# Replacements in a nanobody against the MPP2 SH3 domain

The target is the SH3 domain of human MAGUK p55 subfamily member 2 (MPP2).

Target sequence: PRQVFVKCHFDYDPARDSLIPCKEAGLRFNAGDLLQIVNQDDANWWQACHVEGGSAGLIPSQLLEEKRK

Starting nanobody, numbered sequentially along the chain: QVQLQESGGGLVQPGSSLRLSCAASGFTFSSEMMHWVRQAPGKGPEWVSSIIGSNGFTNYATSVKGRFSISRDNPSKTLYLQMNSLRPEDSAVYYCAAGVPSRDGDGLDAYKYRGQGTQVTVSS

Co-folded model of the target and the binder:
């Protein structure tokens, strides 16, 4: 299957995100980080990992980020 | 029919190690995000660790990082938690859970699938 990678355009801290169902399952990232998207089955919460040594967790989907603007 | 069955719990002394297993069936194990969640008496559920992908990508609660190691064996549909340097505060029922948690659920009900739990007791 095709691998999906994104370069992040903003900082994300799950500890500060009231929408994430489980803050400790979230994946912190900064603008400029490269993430591999492992699973996008959920419309709001994608499963992702850092390409560099692979901490993993949930990140908000593009759709969820559009909604909260 | 989906089943998650945890095993490997027990009564141990502080500093001991235990390895928990979770046998899964009834869903596509290799594609699901898998979790360990624990619940001590009188407390709400506490997320412990998650794993995504085929054995590479993990995350841990800060209270267990460095001591616990999550892994999975996709051919045998088994999730593991290696717990080293156990402390009394690690005592809890440990649940295996699958799927992206839902905000509409509460506690363990937030997960698409979950097991019955296995008791870990660390007693001084």
């Amino acid at each position: 299957p095709r691998q999906v990678f994104v370069k992040c355009h903003f900082d994300y801290d799950p500890a500060r995100d009231s929408l994430i169902p489980c803050k400790e399952a979230g994946l912190r990232f900064n603008a400029g980080d490269l993430l591999q998207i492992v699973n996008q089955d959920d419309a709001n919460w994608w499963q992702a990992c850092h390409v560099e040594g692979g901490s993993a967790g949930l990140i908000p989907s593009q759709l969820l980020e559009e909604k909260r603007k | 029919q989906v089943q998650l069955q945890e095993s490997g719990g027990g009564l141990v002394q502080p500093g001991s190690s235990l390895r928990l297993s979770c046998a899964a069936s009834g869903f596509t194990f290799s594609s699901e995000m898998m979790h360990w969640v624990r619940q001590a008496p009188g407390k709400g559920p506490e997320w412990v660790s998650s794993i995504i992908g085929s054995n590479g990508f993990t995350n841990y609660a800060t209270s267990v990082k460095g001591r616990f190691s999550i892994s999975r064996d996709n051919p045998s549909k088994t999730l593991y938690l290696q717990m080293n340097s156990l402390r009394p505060e690690d005592s809890a029922v440990y649940y295996c859970a699958a799927g992206v948690p839902s905000r509409d659920g509460d506690g363990l009900d937030a997960y698409k699938y979950r097991g019955q739990g296995t008791q870990v007791t660390v007693s001084s």

All structures and binding effects described here come from computation rather than measurement.

## Isoleucine in place of Phe29, tyrosine of Ile52, serine of Gly105 and isoleucine of Ala110

This mutant is predicted to bind more strongly than the starting nanobody, which cannot be placed reliably on the target. Tyr52, in the binder's CDR2 loop, hydrogen-bonds to the backbone of target Ala25 and rests against target Gln47, Ala56 and Gly57. The other new residues make no lasting contact, so tyrosine is the likeliest contributor, although its effect is not isolated here. All four replacements carry forward.

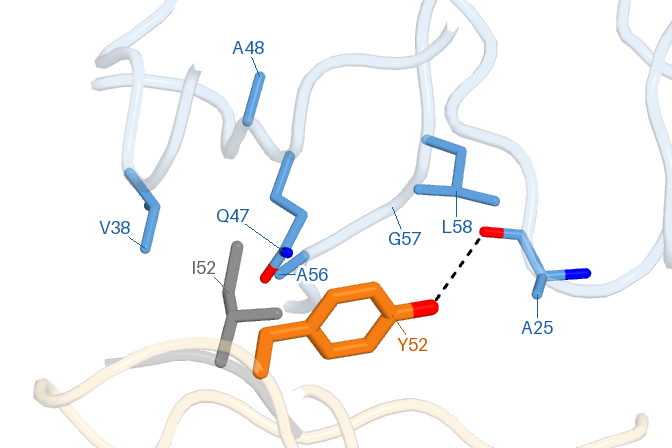
Tyrosine (orange, new) in place of Ile52 (gray, old), with target residues (blue) including Ala25, Gln47, Ala56 and Gly57. Here and below, any dashes link polar atoms that lie close in one sampled model; a bond that most other predictions lack is treated as absent in the text.

## Isoleucine in place of Tyr52

The likely outcome is a binder on par with the best design so far. Ile52 still meets target Gln47 and Ala56 but loses the Ala25 hydrogen bond and the Gly57 contact, while binder Asn59 stops packing against target Ser55. In this background, a nonpolar side chain apparently suffices. Tyr52 stays.

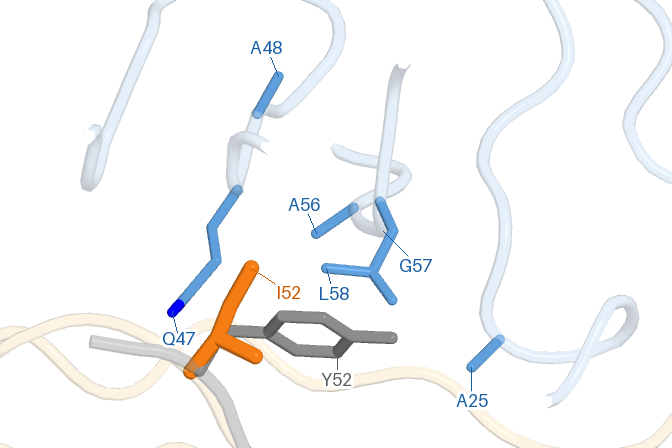
Isoleucine in place of Tyr52, with target Ala25, Gln47, Ala56 and Gly57.

## Arginine in place of Asn55

The Arg55 mutant's engagement with the target likely remains steady. Asparagine lies against target Val38, whereas the longer, charged arginine only grazes target Gln3 and Gln36. Neither arrangement seems to contribute much, and arginine is not adopted.

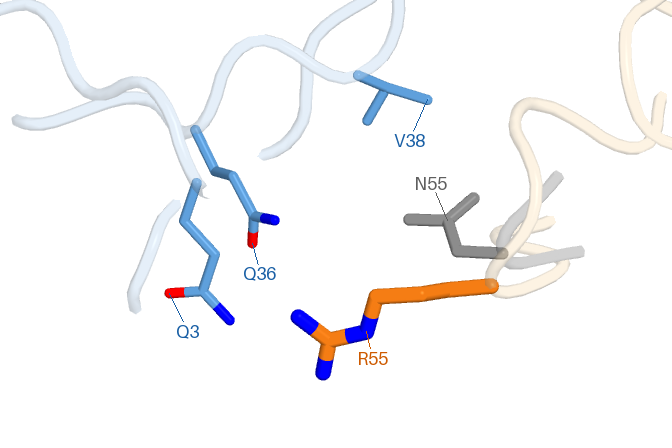
Arginine in place of Asn55, with target Gln3, Gln36 and Val38.

## Glycine in place of both Asn55 and Arg103

This pair is predicted to outperform the best design so far, and both glycines are kept. Gly55 gives up the contact with target Val38. In CDR3, Gly103 loses arginine's hydrogen bond to the target's Ile20 backbone and merely brushes Leu19 and Pro21. Binder Ile110 gains packing against target Pro21, but binder Phe57, Pro101 and Asp109 lose theirs against target Ala56, Cys22 and Pro21, respectively. These changes, mostly losses, do not explain the improvement.

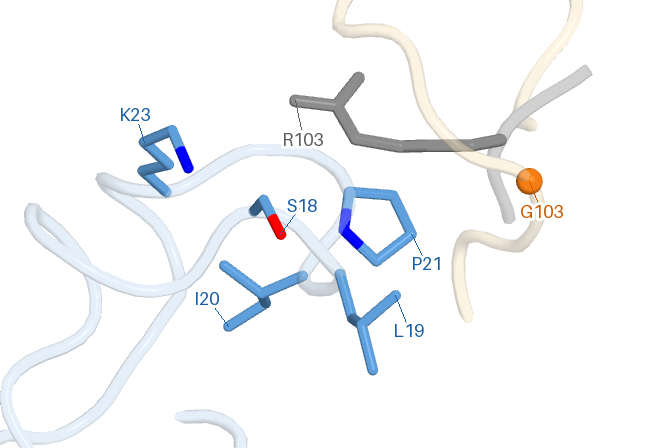
Glycine in place of Arg103, with target Leu19, Ile20 and Pro21.

## Tyrosine in place of Met33, and isoleucine of both Gly103 and Asp106

Predicted affinity declines steeply from the best design so far. Beforehand, Met33 in CDR1 lies against target Gln47 and Leu58, while Gly103 and Asp106 skim target Pro21. The mutant has no dependable binding geometry and is dropped. A rigid ring may fit poorly where flexible methionine sits, but the isoleucines could also be responsible.

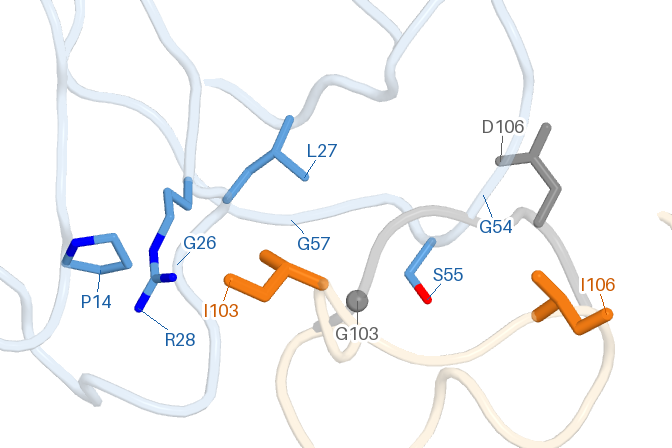
Isoleucine in place of Gly103 and Asp106, the old binder laid onto the new pose, with target Pro14, Gly26, Leu27 and Arg28.

## Isoleucine in place of Tyr52, tyrosine of Phe57 and glycine of Ser105

This mutant is expected to bind far less strongly than the best design so far, which stands. In that design, Tyr52 bonds to target Ala25, Phe57 covers target Val38 and Cys49, and Ser105 hardly reaches target Pro21. The mutant's placement is uncertain. A hydroxyl at position 57 may suit the nonpolar patch poorly, though its effect cannot be separated from the others.

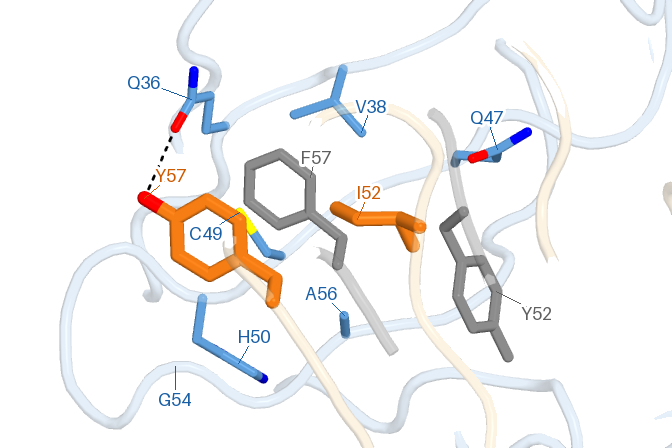
Isoleucine in place of Tyr52 and tyrosine of Phe57, with target Val38, Gln47, Cys49 and Ala56.

## Serine in place of Thr28, aspartate of Ser30 and leucine of Phe57

The result is likely a tighter binder than the best design so far, and all three replacements carry forward. CDR1 positions 28 and 30 make no persistent target contact before or after. Leu57 keeps phenylalanine's contact with target Val38, though not, in this model, with Cys49. A smaller hydrophobic side chain may settle more easily here, but indirect effects from CDR1 remain possible.

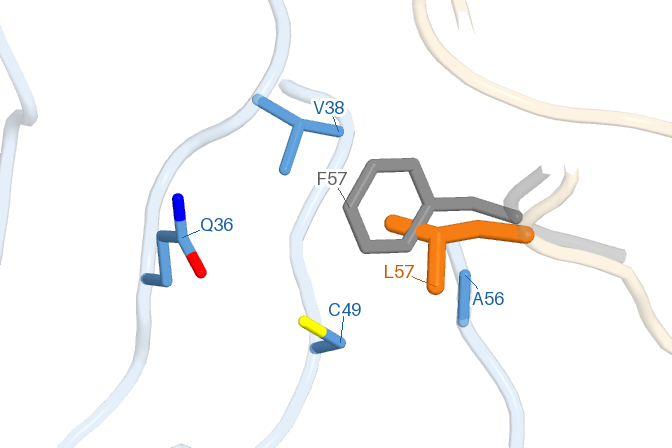
Leucine in place of Phe57, with target Val38 and Cys49.

## Methionine in place of Tyr52, phenylalanine of Ser102 and glutamine of Ser105

Engagement with the target likely fades sharply, and the mutant is set aside without a reliable model of its complex. Methionine lacks the hydroxyl with which Tyr52 can bond to target Ala25. Both serines only graze target Pro21, and larger residues might crowd that edge or reshape CDR3. Any of these changes could account for the loss.

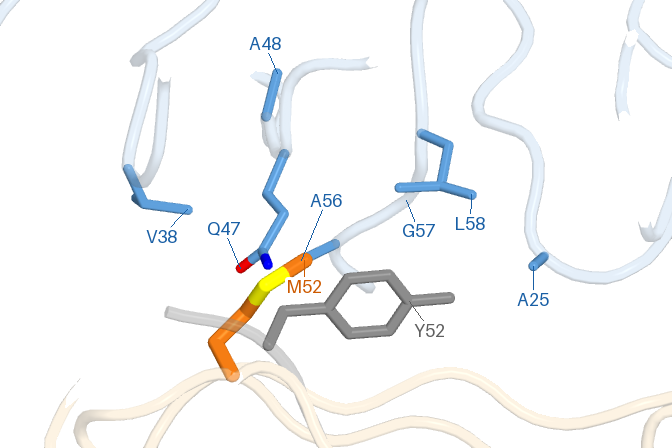
Methionine in place of Tyr52, with target Ala25, Gln47, Ala56 and Gly57.

## Isoleucine in place of Tyr52, tyrosine of Leu57, arginine of Gly103 and alanine of Ile110

This set is predicted to underperform the best design so far by a wide margin and is not kept. It removes the Tyr52 ring, adds bulk and polarity where Leu57 meets target Val38, and alters residues beside target Pro21. No trustworthy bound arrangement emerges, echoing the earlier mutant that combines Ile52 with Tyr57.

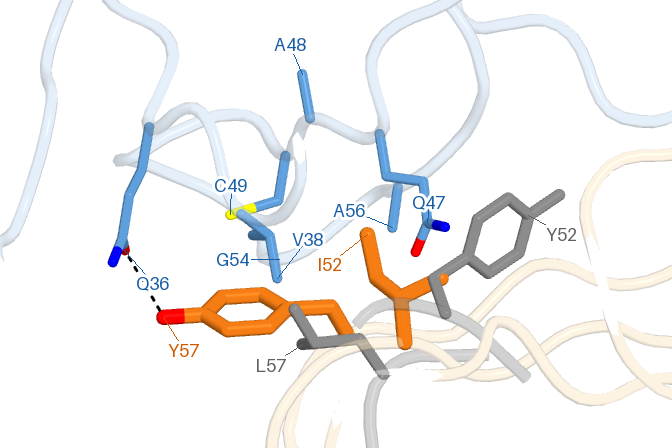
Isoleucine in place of Tyr52 and tyrosine of Leu57, with target Val38, Gln47 and Cys49.

## Isoleucine in place of Tyr52, arginine of Ser54, isoleucine of Val100 and alanine of Ile110

Computed affinity falls far below that of the best design so far, which is retained. Besides removing Tyr52, the mutant enlarges Val100, which sits against target Asp42 and Trp45, and shortens Ile110, which meets target Pro21. Ser54 has no stable contact to lose. With the new complex poorly defined, the cause remains unresolved.

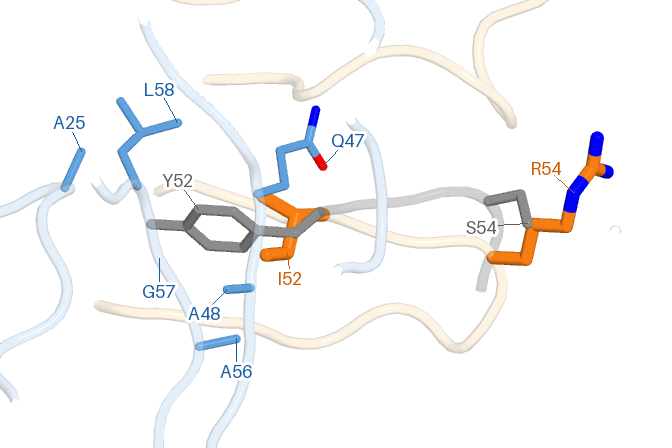
Isoleucine in place of Tyr52 and arginine of Ser54, with target Ala25, Gln47 and Ala56.

## Arginine in place of Gly103

The Arg103 mutant is predicted to bind slightly more strongly than the best design so far and succeeds it. Where glycine scarcely reaches target Pro21, arginine lies against that ring and hydrogen-bonds to the target's Ile20 backbone. Binder Asp109 gains packing against target Pro21 and Cys22 and a hydrogen bond to the Cys22 backbone, while binder Ile110 leaves Pro21.

Arginine's long stem and hydrogen-donating tip plausibly suit this loop. The result also suggests that the earlier glycine pair owes its gain to Gly55, although the background has since changed.

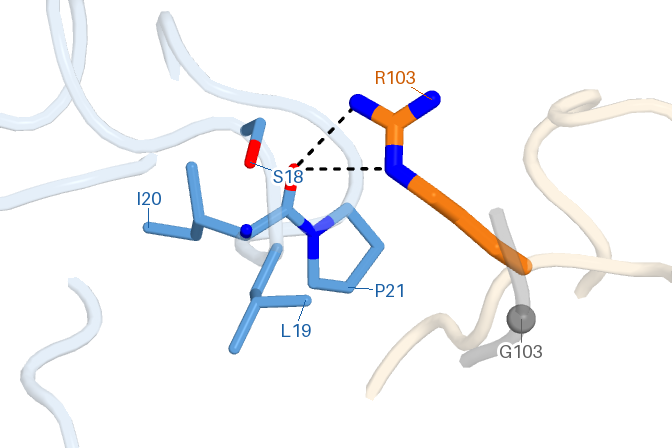
Arginine in place of Gly103, with target Ile20 and Pro21.

## Isoleucine in place of Tyr52, alongside Gly55 and Leu57

The likely outcome is a far looser binder than the best design so far, so Tyr52 stays. Tyrosine bonds to target Ala25 and lies against Gln47, Ala56 and Gly57; with isoleucine, the nanobody finds no convincing placement. Since the same replacement is about neutral earlier, dependence on tyrosine appears to vary with the surrounding sequence.

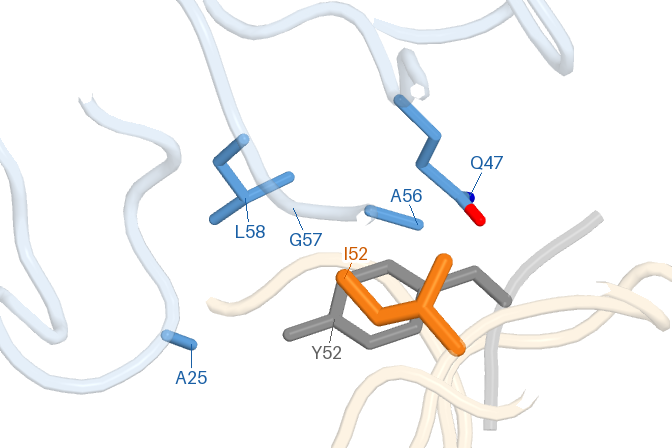
Isoleucine in place of Tyr52, with target Ala25, Gln47, Ala56 and Gly57.

## Threonine in place of Ser28, isoleucine of Tyr52 and glutamate of Gly55

This mutant's engagement likely weakens greatly, and it is discarded. Positions 28 and 55 remain without steady contacts. Ile52 keeps target Gln47 and Ala56 but loses Ala25 and Gly57. Binder Leu57 also leaves target Val38, and the backbone hydrogen bonds from binder Gly53 to target Gln47 and binder Thr58 to target Ala56 disappear. Tyrosine may therefore help seat the whole CDR2 loop in this background.

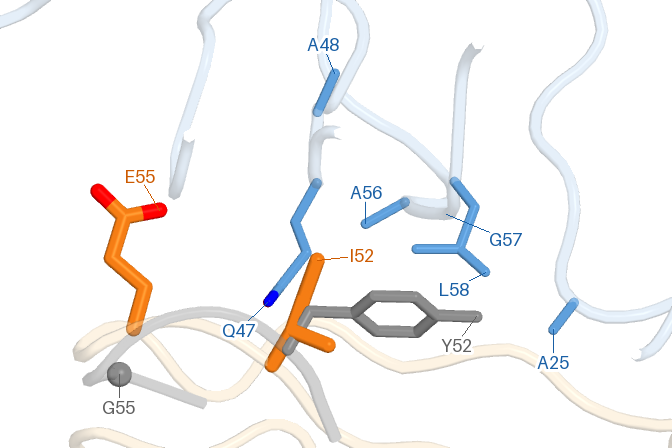
Isoleucine in place of Tyr52 and glutamate of Gly55, with target Ala25, Gln47 and Ala56.

## Isoleucine in place of Leu57

The Ile57 mutant is predicted to fall far short of the best design so far. Leu57, which now touches target Val38 and Cys49, is retained, as its isomer yields no well-defined complex. The two are similarly hydrophobic, so shape is the probable cause: isoleucine branches next to the backbone, whereas leucine and the tolerated phenylalanine branch farther out.

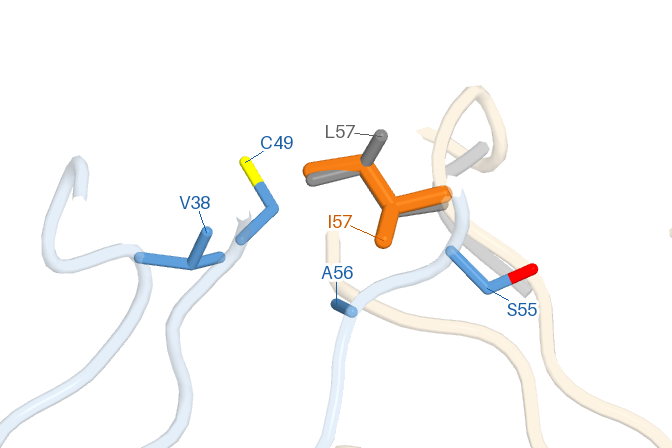
Isoleucine in place of Leu57, with target Val38 and Cys49.

## Phenylalanine in place of Ile29, isoleucine of Tyr52, asparagine of Gly55 and phenylalanine of Leu57

Modelled affinity shows a large decline from the best design so far, and nothing is carried forward. Positions 29 and 55 still lack lasting contacts. Ile52 meets target Val38, Gln47, Ala56 and Gly57, and Phe57 adds target Ala56 to leucine's partners. Binder Val100 gains target Trp45 and Leu58, and the backbone of binder Ser31 bonds to target Asn39.

However, binder positions 52, 53, 58 and 59 lose their hydrogen bonds to target Ala25, Gln47, Ala56 and Ser55, respectively. The added contacts apparently cannot make up for that network.

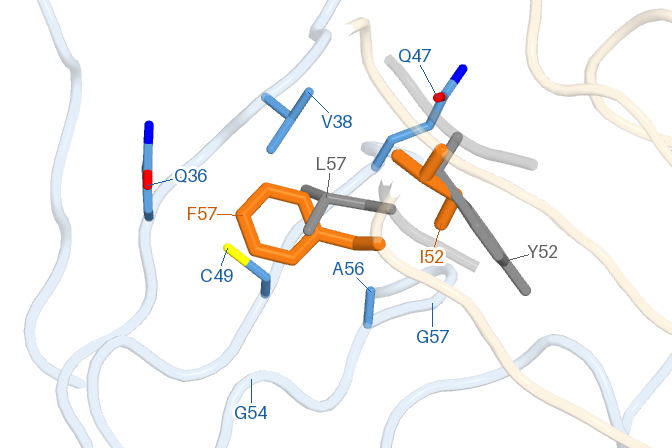
Isoleucine in place of Tyr52 and phenylalanine of Leu57, with target Val38, Gln47, Cys49 and Ala56.

## Isoleucine in place of Tyr52, asparagine of Gly55 and phenylalanine of Leu57

This mutant is expected to bind much less strongly than the best design so far and is not adopted. Ile52 touches target Gln47 and Ala56, Phe57 keeps target Cys49 but trades Val38 for Ala56, and Asn55 finds no regular partner. Binder Val100 gains target Gln47 and Leu58, yet the same CDR2 hydrogen bonds are lost. Restoring Asn55 and Phe57, the neighbours present when Ile52 is tolerated, is thus insufficient to match the improved design.

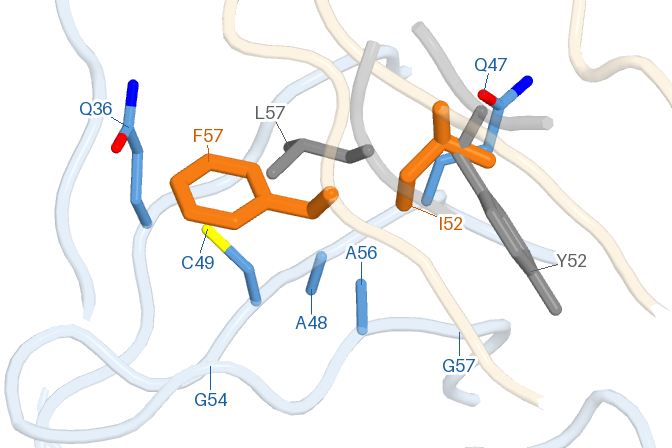
Isoleucine in place of Tyr52 and phenylalanine of Leu57, with target Gln47, Cys49 and Ala56.

## The combined replacements

The best design overall is the mutant that restores Arg103 alone. It differs from the start by Ser28, Ile29, Asp30, Tyr52, Gly55, Leu57, Ser105 and Ile110, and is predicted to bind far better, through a confidently modelled interface.

Final sequence: QVQLQESGGGLVQPGSSLRLSCAASGFSIDSEMMHWVRQAPGKGPEWVSSIYGSGGLTNYATSVKGRFSISRDNPSKTLYLQMNSLRPEDSAVYYCAAGVPSRDSDGLDIYKYRGQGTQVTVSS

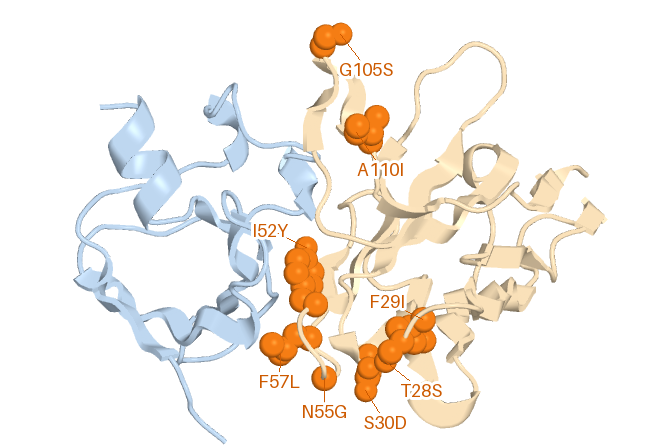
The whole final complex, with the target pale blue, the binder pale orange and side chains that differ from the start as orange spheres.

The predictions favor a binder anchored through CDR2. Position 52 is best served by tyrosine, which packs against target Gln47, Ala56 and Gly57 while bonding to the Ala25 backbone. Position 57 favors leucine against target Val38 and Cys49, and position 55 needs no side chain. Around them, binder Gly53, Thr58 and Asn59 supply hydrogen bonds to target Gln47, Ala56 and Ser55.

In CDR3, arginine at 103 offers a slight predicted advantage, joining binder Pro101 and Asp109 on the target's Ile20–Cys22 loop. Nonpolar binder residues complete the interface, though none is tested alone: Met33 on target Gln47 and Leu58, Val100 on target Asp42, and framework Trp47 on target Cys22, Glu24 and Ala25.

The predictions disfavor isoleucine at 57 and, in the refined design, at 52. Tyrosine at 33 or 57, methionine at 52 and bulkier hydrophobic residues at 100, 102, 103 or 106 are suspect, but only from combined replacements. Above all, they favor preserving the CDR2 hydrogen bonds over adding packing at their expense.